Engineer: The starting design is a 64-residue minibinder against the low molecular weight protein-tyrosine-phosphatase ywlE from Oscillospiraceae.

Target: MKILFVCTGNTCRSPMAQLLYEQLYADPGDSCQSAGLSAFAGDPISEGARQVLAERDIDASGFRARPLSLHMVEEADAICVMTPQHAQLLGQMVDAATRQKIHVLGAPAGISDPFGGDLDTYRRCRDEIAAALQQLRIGRCQ

Starting design: DDEKILDVILQIKLSEKLLEQTPEGDYRDREYFRRRLRHDFRYLKRLIKRRDRNRGSSGSHKSQ

Predicted complex (target, then binder):
């Protein structure tokens, strides 16, 4: 199962989703990556995201942002975006088969953007993502 | 090169839509997307120019 997590910049929500998924659900044969709809290649993870992941014993200091590519979209079995607006936007750029792979993490509302917030805002975002990831895993196993 | 061109076109279209959806008063996010677009259009021009140069010498796979 190949999962692609997508947010806007690939520096806050989708890196947290990727790294939390790898820690919590690292089954053999599963993989995940993350990318941004409008990301600068090589940007580091945001400091807030790095800190709240470190609280969970996840070292994100080596994470580097990636812009979304057509290869990533084609390779993914599931594309998990952070908001309904992300899903609608990406869905306009891809064919019908690919649209069926697009899911909103934490549906229906999605995951709140922590950017510009304090550390508690990032913690709430991390925990929101972790809860949504648990629901995603339960759905897959059922 | 053709895959890179298609990827940059995708990124341009996404950034254009994100800019359109960004509220007028959110000058930080609007400037982020404008900077992204400037970078991508410049990169796209370089990729197309390189592709056209390579096609003009397509009978020569060697770099001699």
């Amino acid at each position: 199962m190949k999962i692609l997590f997508v947010c806007t910049g690939n520096t806050c929500r989708s890196p947290m989703a990727q790294l939390l998924y790898e820690q919590l659900y690292a089954d053999p044969g599963d993989s995940c990556q993350s990318a941004g709809l409008s990301a600068f290649a090589g940007d580091p993870i945001s400091e807030g995201a790095r800190q709240v992941l470190a609280e969970r014993d996840i070292d994100a200091s080596g994470f580097r942002a990636r812009p979304l590519s057509l290869h990533m979209v084609e390779e993914a079995d599931a594309i998990c975006v952070m908001t309904p607006q992300h899903a609608q936007l990406l869905g306009q750029m891809v064919d019908a088969a690919t649209r069926q792979k697009i899911h909103v993490l934490g549906a229906p509302a999605g995951i709140s953007d922590p950017f510009g917030g304090d550390l508690d805002t990032y913690r709430r975002c991390r925990d929101e993502i972790a809860a949504a990831l648990q629901q995603l895993r339960i759905g897959r196993c059922q | 090169d053709d895959e890179k061109i298609l990827d940059v076109i995708l990124q341009i279209k996404l950034s254009e839509k994100l800019l359109e959806q960004t509220p007028e008063g959110d000058y930080r996010d609007r400037e982020y997307f404008r900077r992204r677009l400037r970078h991508d259009f410049r990169y796209l021009k370089r990729l197309i120019k390189r592709r056209d140069r390579n096609r003009g010498s397509s009978g020569s796979h060697k770099s001699q």

How does it sit?

Analyst: Every structure here, like every gain, loss or tie, is computed rather than measured. The binder's first helix lays Leu10, Leu14 and Leu18 across a hydrophobic patch formed by target Leu37, Leu70, Leu89 and Met93. Its second brings Tyr32, Phe33, Arg35 and Arg36 against the target loop from Ser38 to Phe40. This is our initial working design.

Engineer: What does D7E/L18M do? Binder Asp7 touches target Ser69 and hydrogen-bonds to the Leu70 backbone, while binder Leu18 rests against target Leu37 and Leu89.

Analyst: Predicted affinity falls sharply, and the binder has no reliable placement. The longer glutamate may spoil the backbone hydrogen bond, but the methionine could also be responsible.

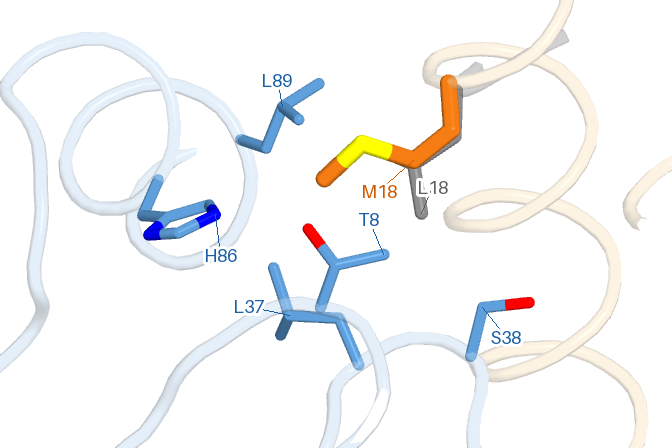
L18M near target Leu37 and Leu89, with the old side chain in gray, the new in orange and target residues in blue. The close-ups each come from a single predicted structure, whose polar contacts are dashed; the text goes by what most predictions agree on, which may be fewer bonds.

Engineer: And L10D? That leucine lies against target Leu70 and Met93.

Analyst: It is predicted to weaken binding greatly. No dependable binding mode emerges, probably because burying a carboxylate among hydrophobic side chains strips away its water with nothing in return.

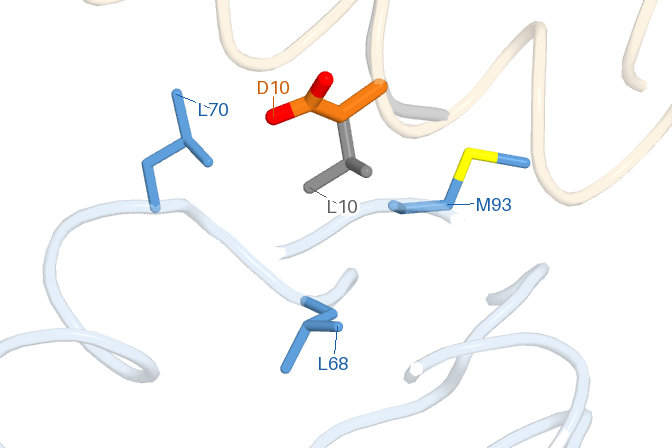
L10D overlaid on the working design's pose, beside target Leu68, Leu70 and Met93.

Engineer: Take L14K/Y32R. Binder Leu14 touches target Leu37, Leu89 and Met93. The tyrosine meets target Ser38 and Phe40 and hydrogen-bonds to the Ser38 backbone.

Analyst: This design is a far poorer predicted binder, with an uncertain position on the target. Lysine's charge in the hydrophobic patch is a plausible cause, though the pairing leaves that open.

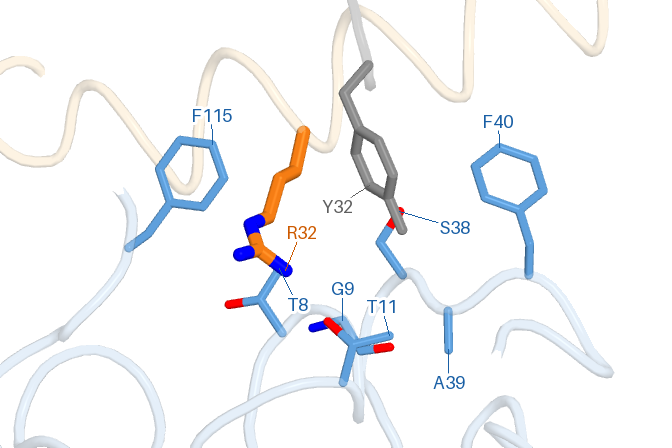
Y32R near target Ser38, Ala39 and Phe40.

Engineer: What about R28G/R35M? These second-helix arginines lean on target Phe115 and Phe40, respectively.

Analyst: The modelled interaction gets weaker. The methionine still reaches Phe40, but the glycine makes no lasting contact. Losing the Phe115 contact may matter, as may glycine's tendency to loosen a helix.

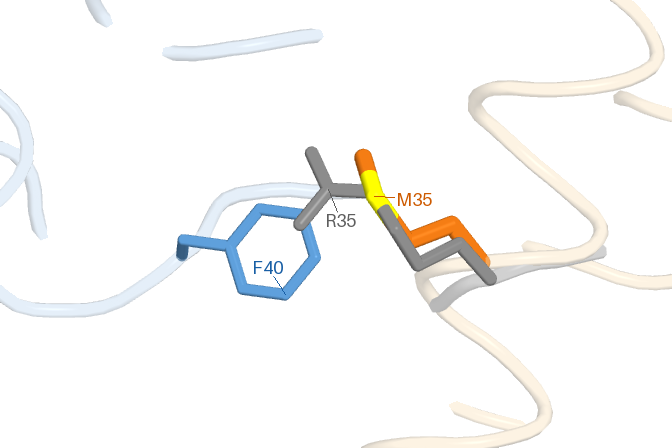
R35M beside target Phe40.

Engineer: Binder Ser15, on the first helix, hydrogen-bonds to target Ser38. How does S15H fare?

Analyst: It is expected to hurt. Histidine keeps a bond to Ser38, but binder Arg28, Tyr32 and Phe33 lose their packing against target Phe115, Ser38 and Thr8, respectively. The bulky ring seems to displace the second helix.

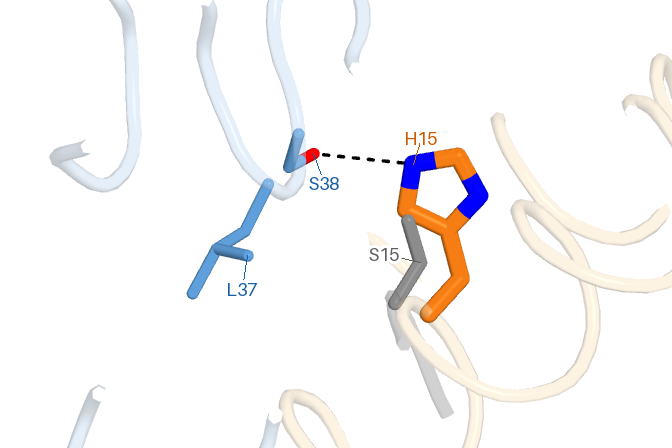
S15H with target Leu37 and Ser38.

Engineer: In L6I/Q11A, the outgoing leucine only grazes target Leu70, and the glutamine touches target Pro67. What happens?

Analyst: Predicted affinity is about the same, so the working design stays. The isoleucine settles against Leu70, while the alanine just brushes target Leu37. A gain may offset a loss.

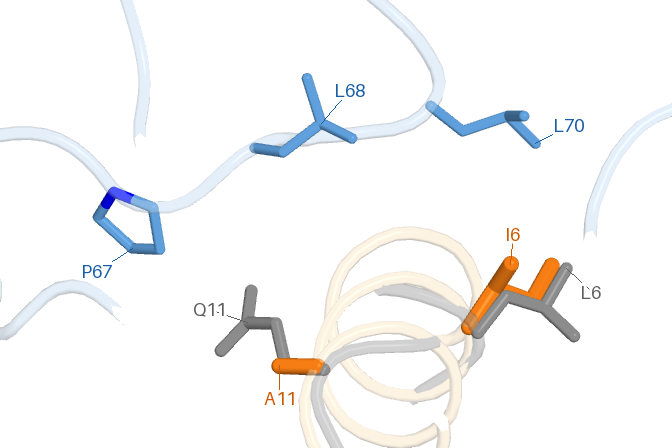
Q11A and L6I near target Pro67, Leu68 and Leu70.

Engineer: What of Y32I, replacing the tyrosine that contacts target Ser38 and Phe40 and bonds to the Ser38 backbone?

Analyst: Predicted affinity falls. Isoleucine retains only the Phe40 contact, and binder Arg36 loses its packing with target Ala39. Position 32 probably benefits from a hydrogen bond to the loop.

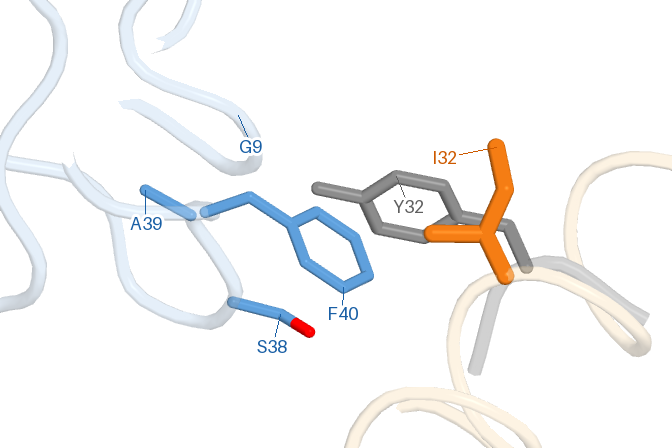
Y32I beside target Ser38, Ala39 and Phe40.

Engineer: L18I swaps in an isomer where leucine touches target Leu37 and Leu89. What is the result?

Analyst: It is a poorer predicted binder. Isoleucine reaches Leu89 but misses Leu37. Despite new hydrogen bonds elsewhere, binder Leu14 loses target Leu89, and binder Tyr32 loses packing against the target loop. Branching nearer the backbone may alter how both helices sit.

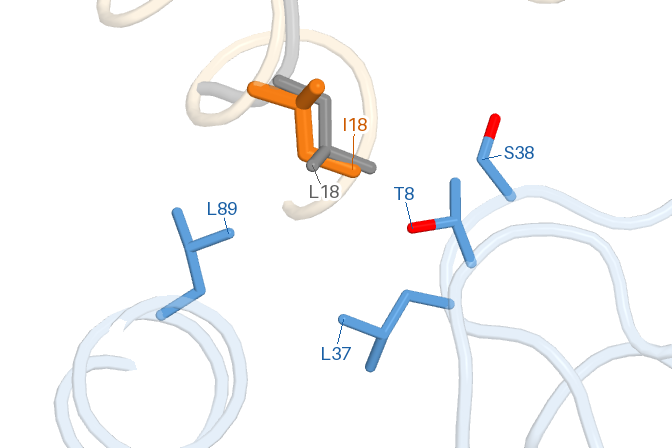
L18I with target Leu37, Ser38 and Leu89.

Engineer: How about R28Y/F33K? The arginine contacts target Phe115, and the phenylalanine sits against target Thr8 and Ser38.

Analyst: The pair is expected to hurt severely. With no trustworthy arrangement of the complex, contacts cannot explain it. Replacing a packed aromatic ring with a charge may be costly, but the tyrosine could contribute.

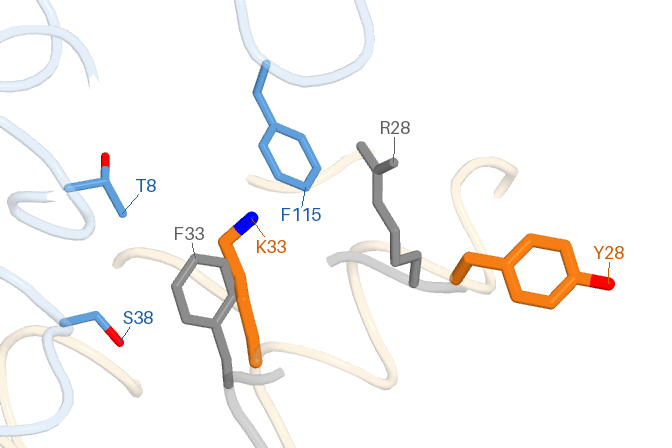
F33K and R28Y near target Thr8, Ser38 and Phe115.

Engineer: And L10M, at the leucine that touches target Leu70 and Met93?

Analyst: That is predicted to strengthen binding, and it becomes the working design. Methionine gives up Met93 and lies along target Leu68, Ser69 and Leu70. Its flexible, unbranched chain probably follows this stretch more closely while staying hydrophobic.

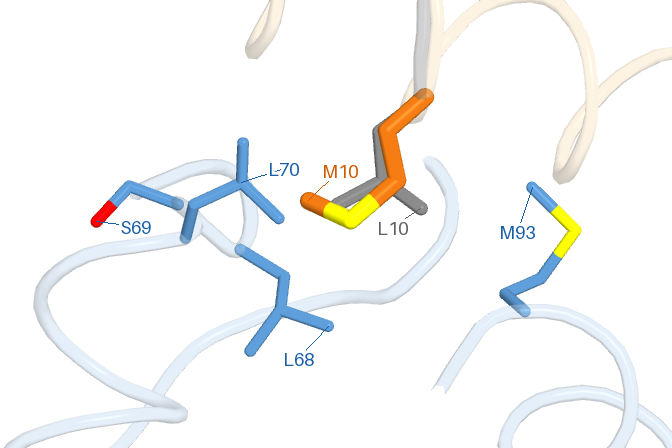
L10M among target Leu68, Ser69, Leu70 and Met93.

Engineer: M10Q/L18M changes that methionine along target Leu68 to Leu70, plus the leucine by target Leu37 and Leu89. How does it compare?

Analyst: The modelled interaction gets much weaker, and the binder cannot be placed with confidence. Glutamine's polar amide may suit this surface poorly. However, the earlier design containing L18M also fares badly, so that edit could contribute.

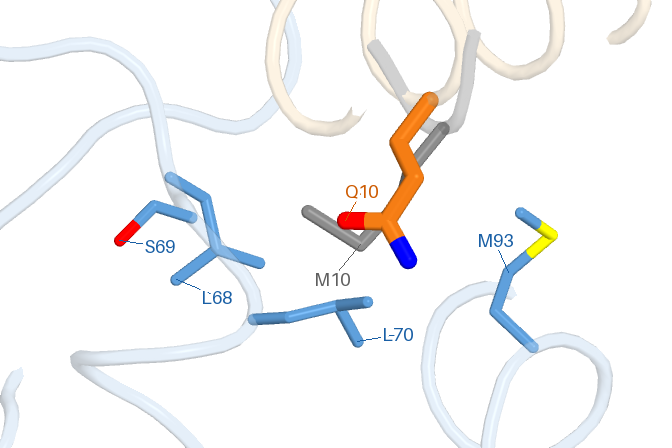
M10Q near target Leu68, Ser69 and Leu70.

Engineer: What about L6F/R35I? Binder Leu6 skims target Leu70, and binder Arg35 lies against target Phe40.

Analyst: This is expected to hurt. The new ring engages Leu70 while binder Met10 loses it, suggesting competition for space. The isoleucine hardly reaches Phe40, so either edit could carry the cost.

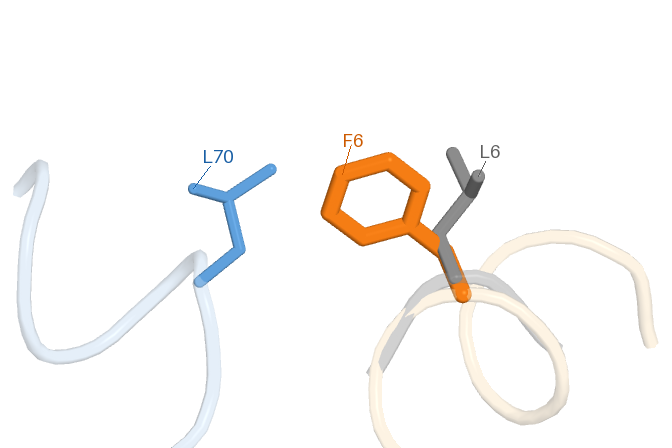
L6F beside target Leu70.

Engineer: Consider L14I/R36K. The leucine contacts target Leu37, Leu89 and Met93. The arginine runs along target Ser38 to Phe40 and hydrogen-bonds to the Ala39 backbone.

Analyst: Predicted affinity rises, and both edits join the working design. Isoleucine keeps Leu37 and Met93, and lysine preserves the arginine's contacts. Binder Leu18 loses target Leu37, while binder Gln11 trades a backbone hydrogen bond at target Leu68 for bonds to the Gly36, Leu37 and Ala39 backbone. Reseating the glutamine may explain the gain, but neither edit can be credited alone.

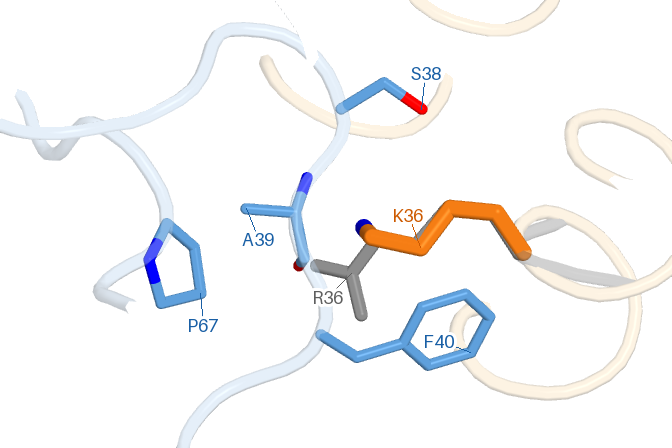
R36K with target Ser38, Ala39, Phe40 and Pro67.

Engineer: How does D7L/Q21H do? The aspartate touches target Ser69 and bonds to the Leu70 backbone, and the glutamine now hydrogen-bonds to target Gln85.

Analyst: It is predicted to weaken binding greatly. Leucine still touches Ser69, but its side chain cannot hydrogen-bond, and histidine makes only glancing contact with Gln85. Losing one or both polar anchors is the likely reason.

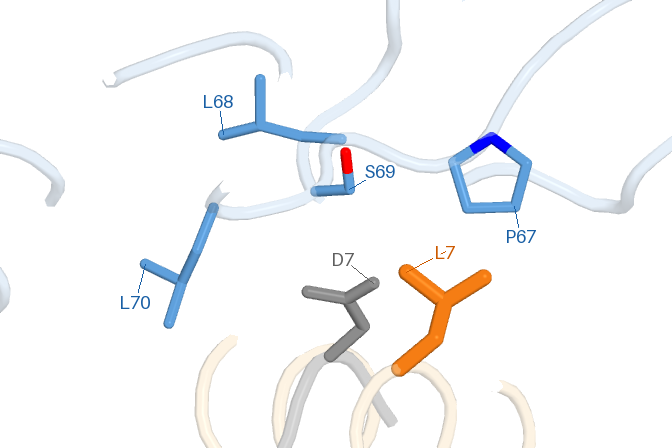
D7L near target Ser69 and Leu70.

Engineer: And E3A? Binder Glu3, early in the first helix, has no persistent contact with the target.

Analyst: The modelled interaction is essentially unchanged, and the edit is not kept. Alanine also stays clear, so this position appears to lie outside the interface.

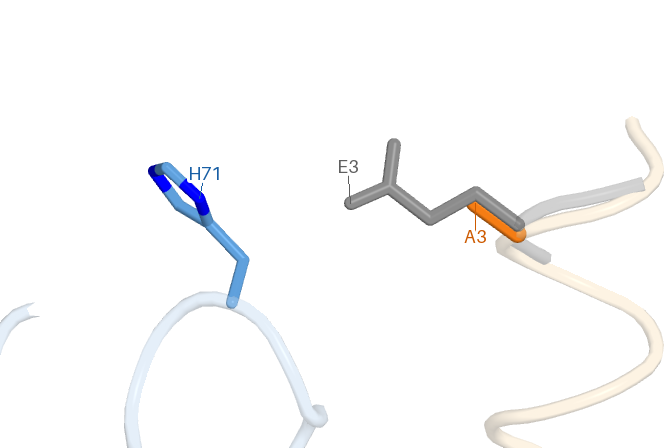
E3A with target His71.

Engineer: M10F/Q21Y replaces the methionine along target Leu68 to Leu70 and the glutamine bonded to target Gln85. What follows?

Analyst: Predicted affinity holds about level, leaving the working design as it is. Phenylalanine adds contacts with target Val73 and Met93, while tyrosine exchanges the Gln85 bond for contact with target Leu89. Extra packing may balance the lost bond.

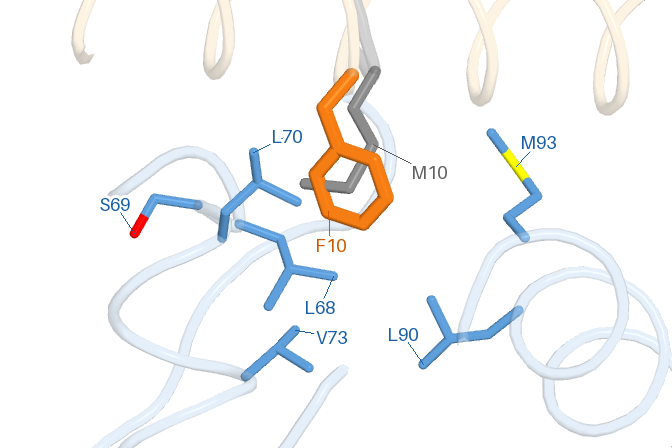
M10F among target Leu68, Leu70, Val73 and Met93.

Engineer: What about M10S/Q11F? The methionine follows target Leu68 to Leu70, and the glutamine touches target Pro67 and bonds to the Gly36, Leu37 and Ala39 backbone.

Analyst: This is a poorer predicted binder. Serine touches only target Met93, while phenylalanine covers the stretch that methionine vacates. The ring may partly replace that packing, but it cannot supply the glutamine's hydrogen bonds.

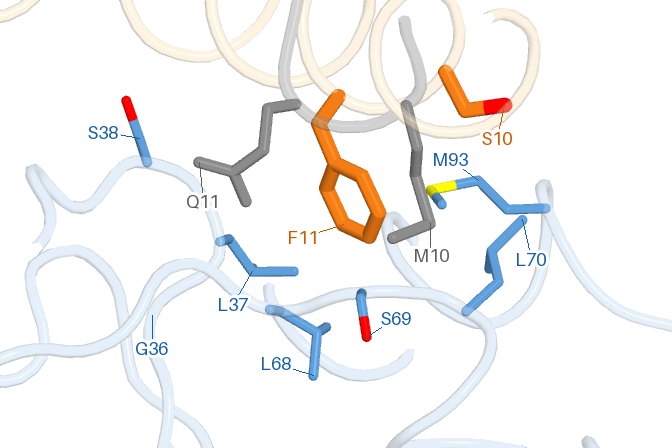
Q11F and M10S near target Leu37, Leu68, Leu70 and Met93.

Engineer: K17E reverses a charge where lysine rests on target Leu89 and Met93. What is the effect?

Analyst: It is expected to make little difference and is not carried forward. Glutamate retains the Leu89 contact, suggesting that the side chain's carbon stem matters more here than its charge.

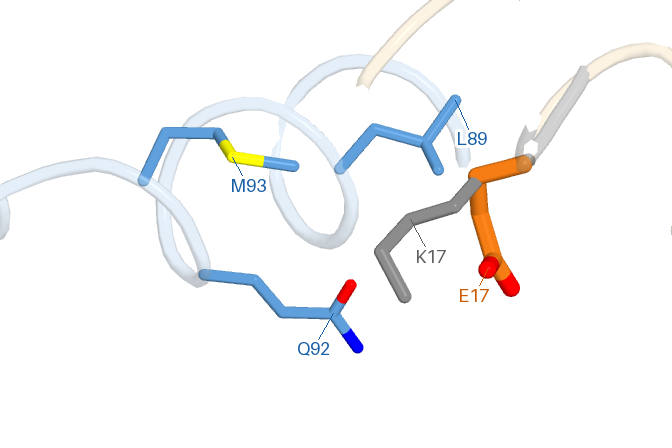
K17E beside target Leu89, Gln92 and Met93.

Engineer: And I14F/Y32R? The isoleucine touches target Leu37 and Met93, and the tyrosine meets target Ser38 and Phe40, bonding to the Ser38 backbone.

Analyst: It is a comparable predicted binder, so the working design stands. Phenylalanine adds target Leu68, Leu89 and Leu90, while arginine keeps the backbone bond without the packing. These effects may cancel. This also points toward lysine as the main problem in L14K/Y32R, though the backgrounds differ.

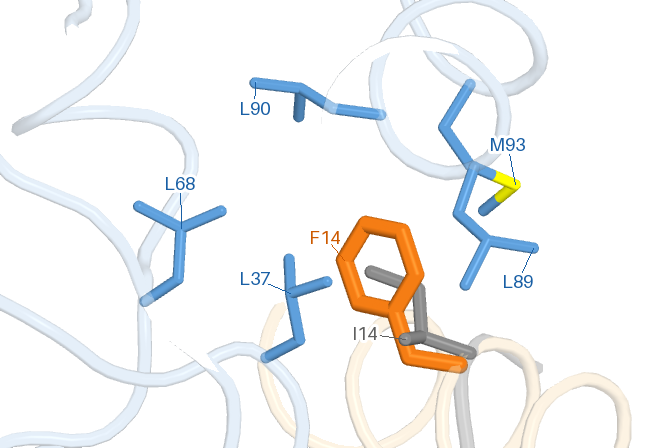
I14F among target Leu37, Leu68, Leu89, Leu90 and Met93.

Engineer: Which design is best overall?

Analyst: The one carrying L10M/L14I/R36K, a far better predicted binder than the start, with a confidently modelled interface.

Final design: DDEKILDVIMQIKISEKLLEQTPEGDYRDREYFRRKLRHDFRYLKRLIKRRDRNRGSSGSHKSQ

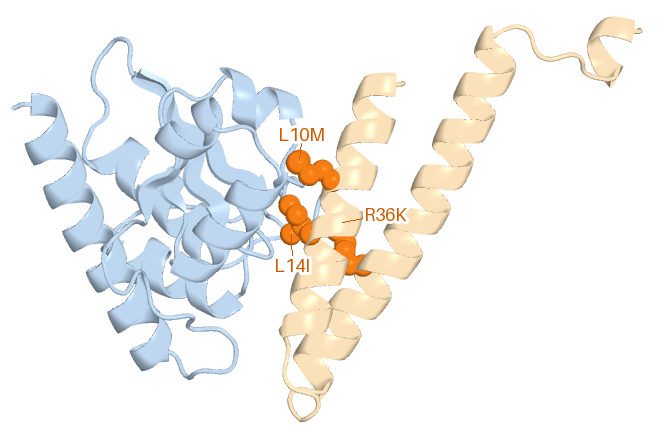
The final complex, with the target pale blue, the binder pale orange and the changed side chains as orange spheres.

Engineer: What does this target want from a binder?

Analyst: The predictions favor hydrophobic side chains at binder positions 10, 14 and 18, where methionine, isoleucine and leucine cover the target's leucine-rich patch. Around them they favor hydrogen bonds: binder Asp7 and Gln11 to the target backbone, a small Ser15 to target Ser38, and perhaps binder Gln21 to target Gln85. On the binder's second helix, they favor hydrogen-bond donors at 32 and 36, the ring at 33, and long side chains at 28 and 35 reaching target Phe115 and Phe40. They disfavor polar residues at 10, charge at 14 or 33, bulk at 15, and isoleucine at 18 or 32, though several of these preferences rest on paired edits.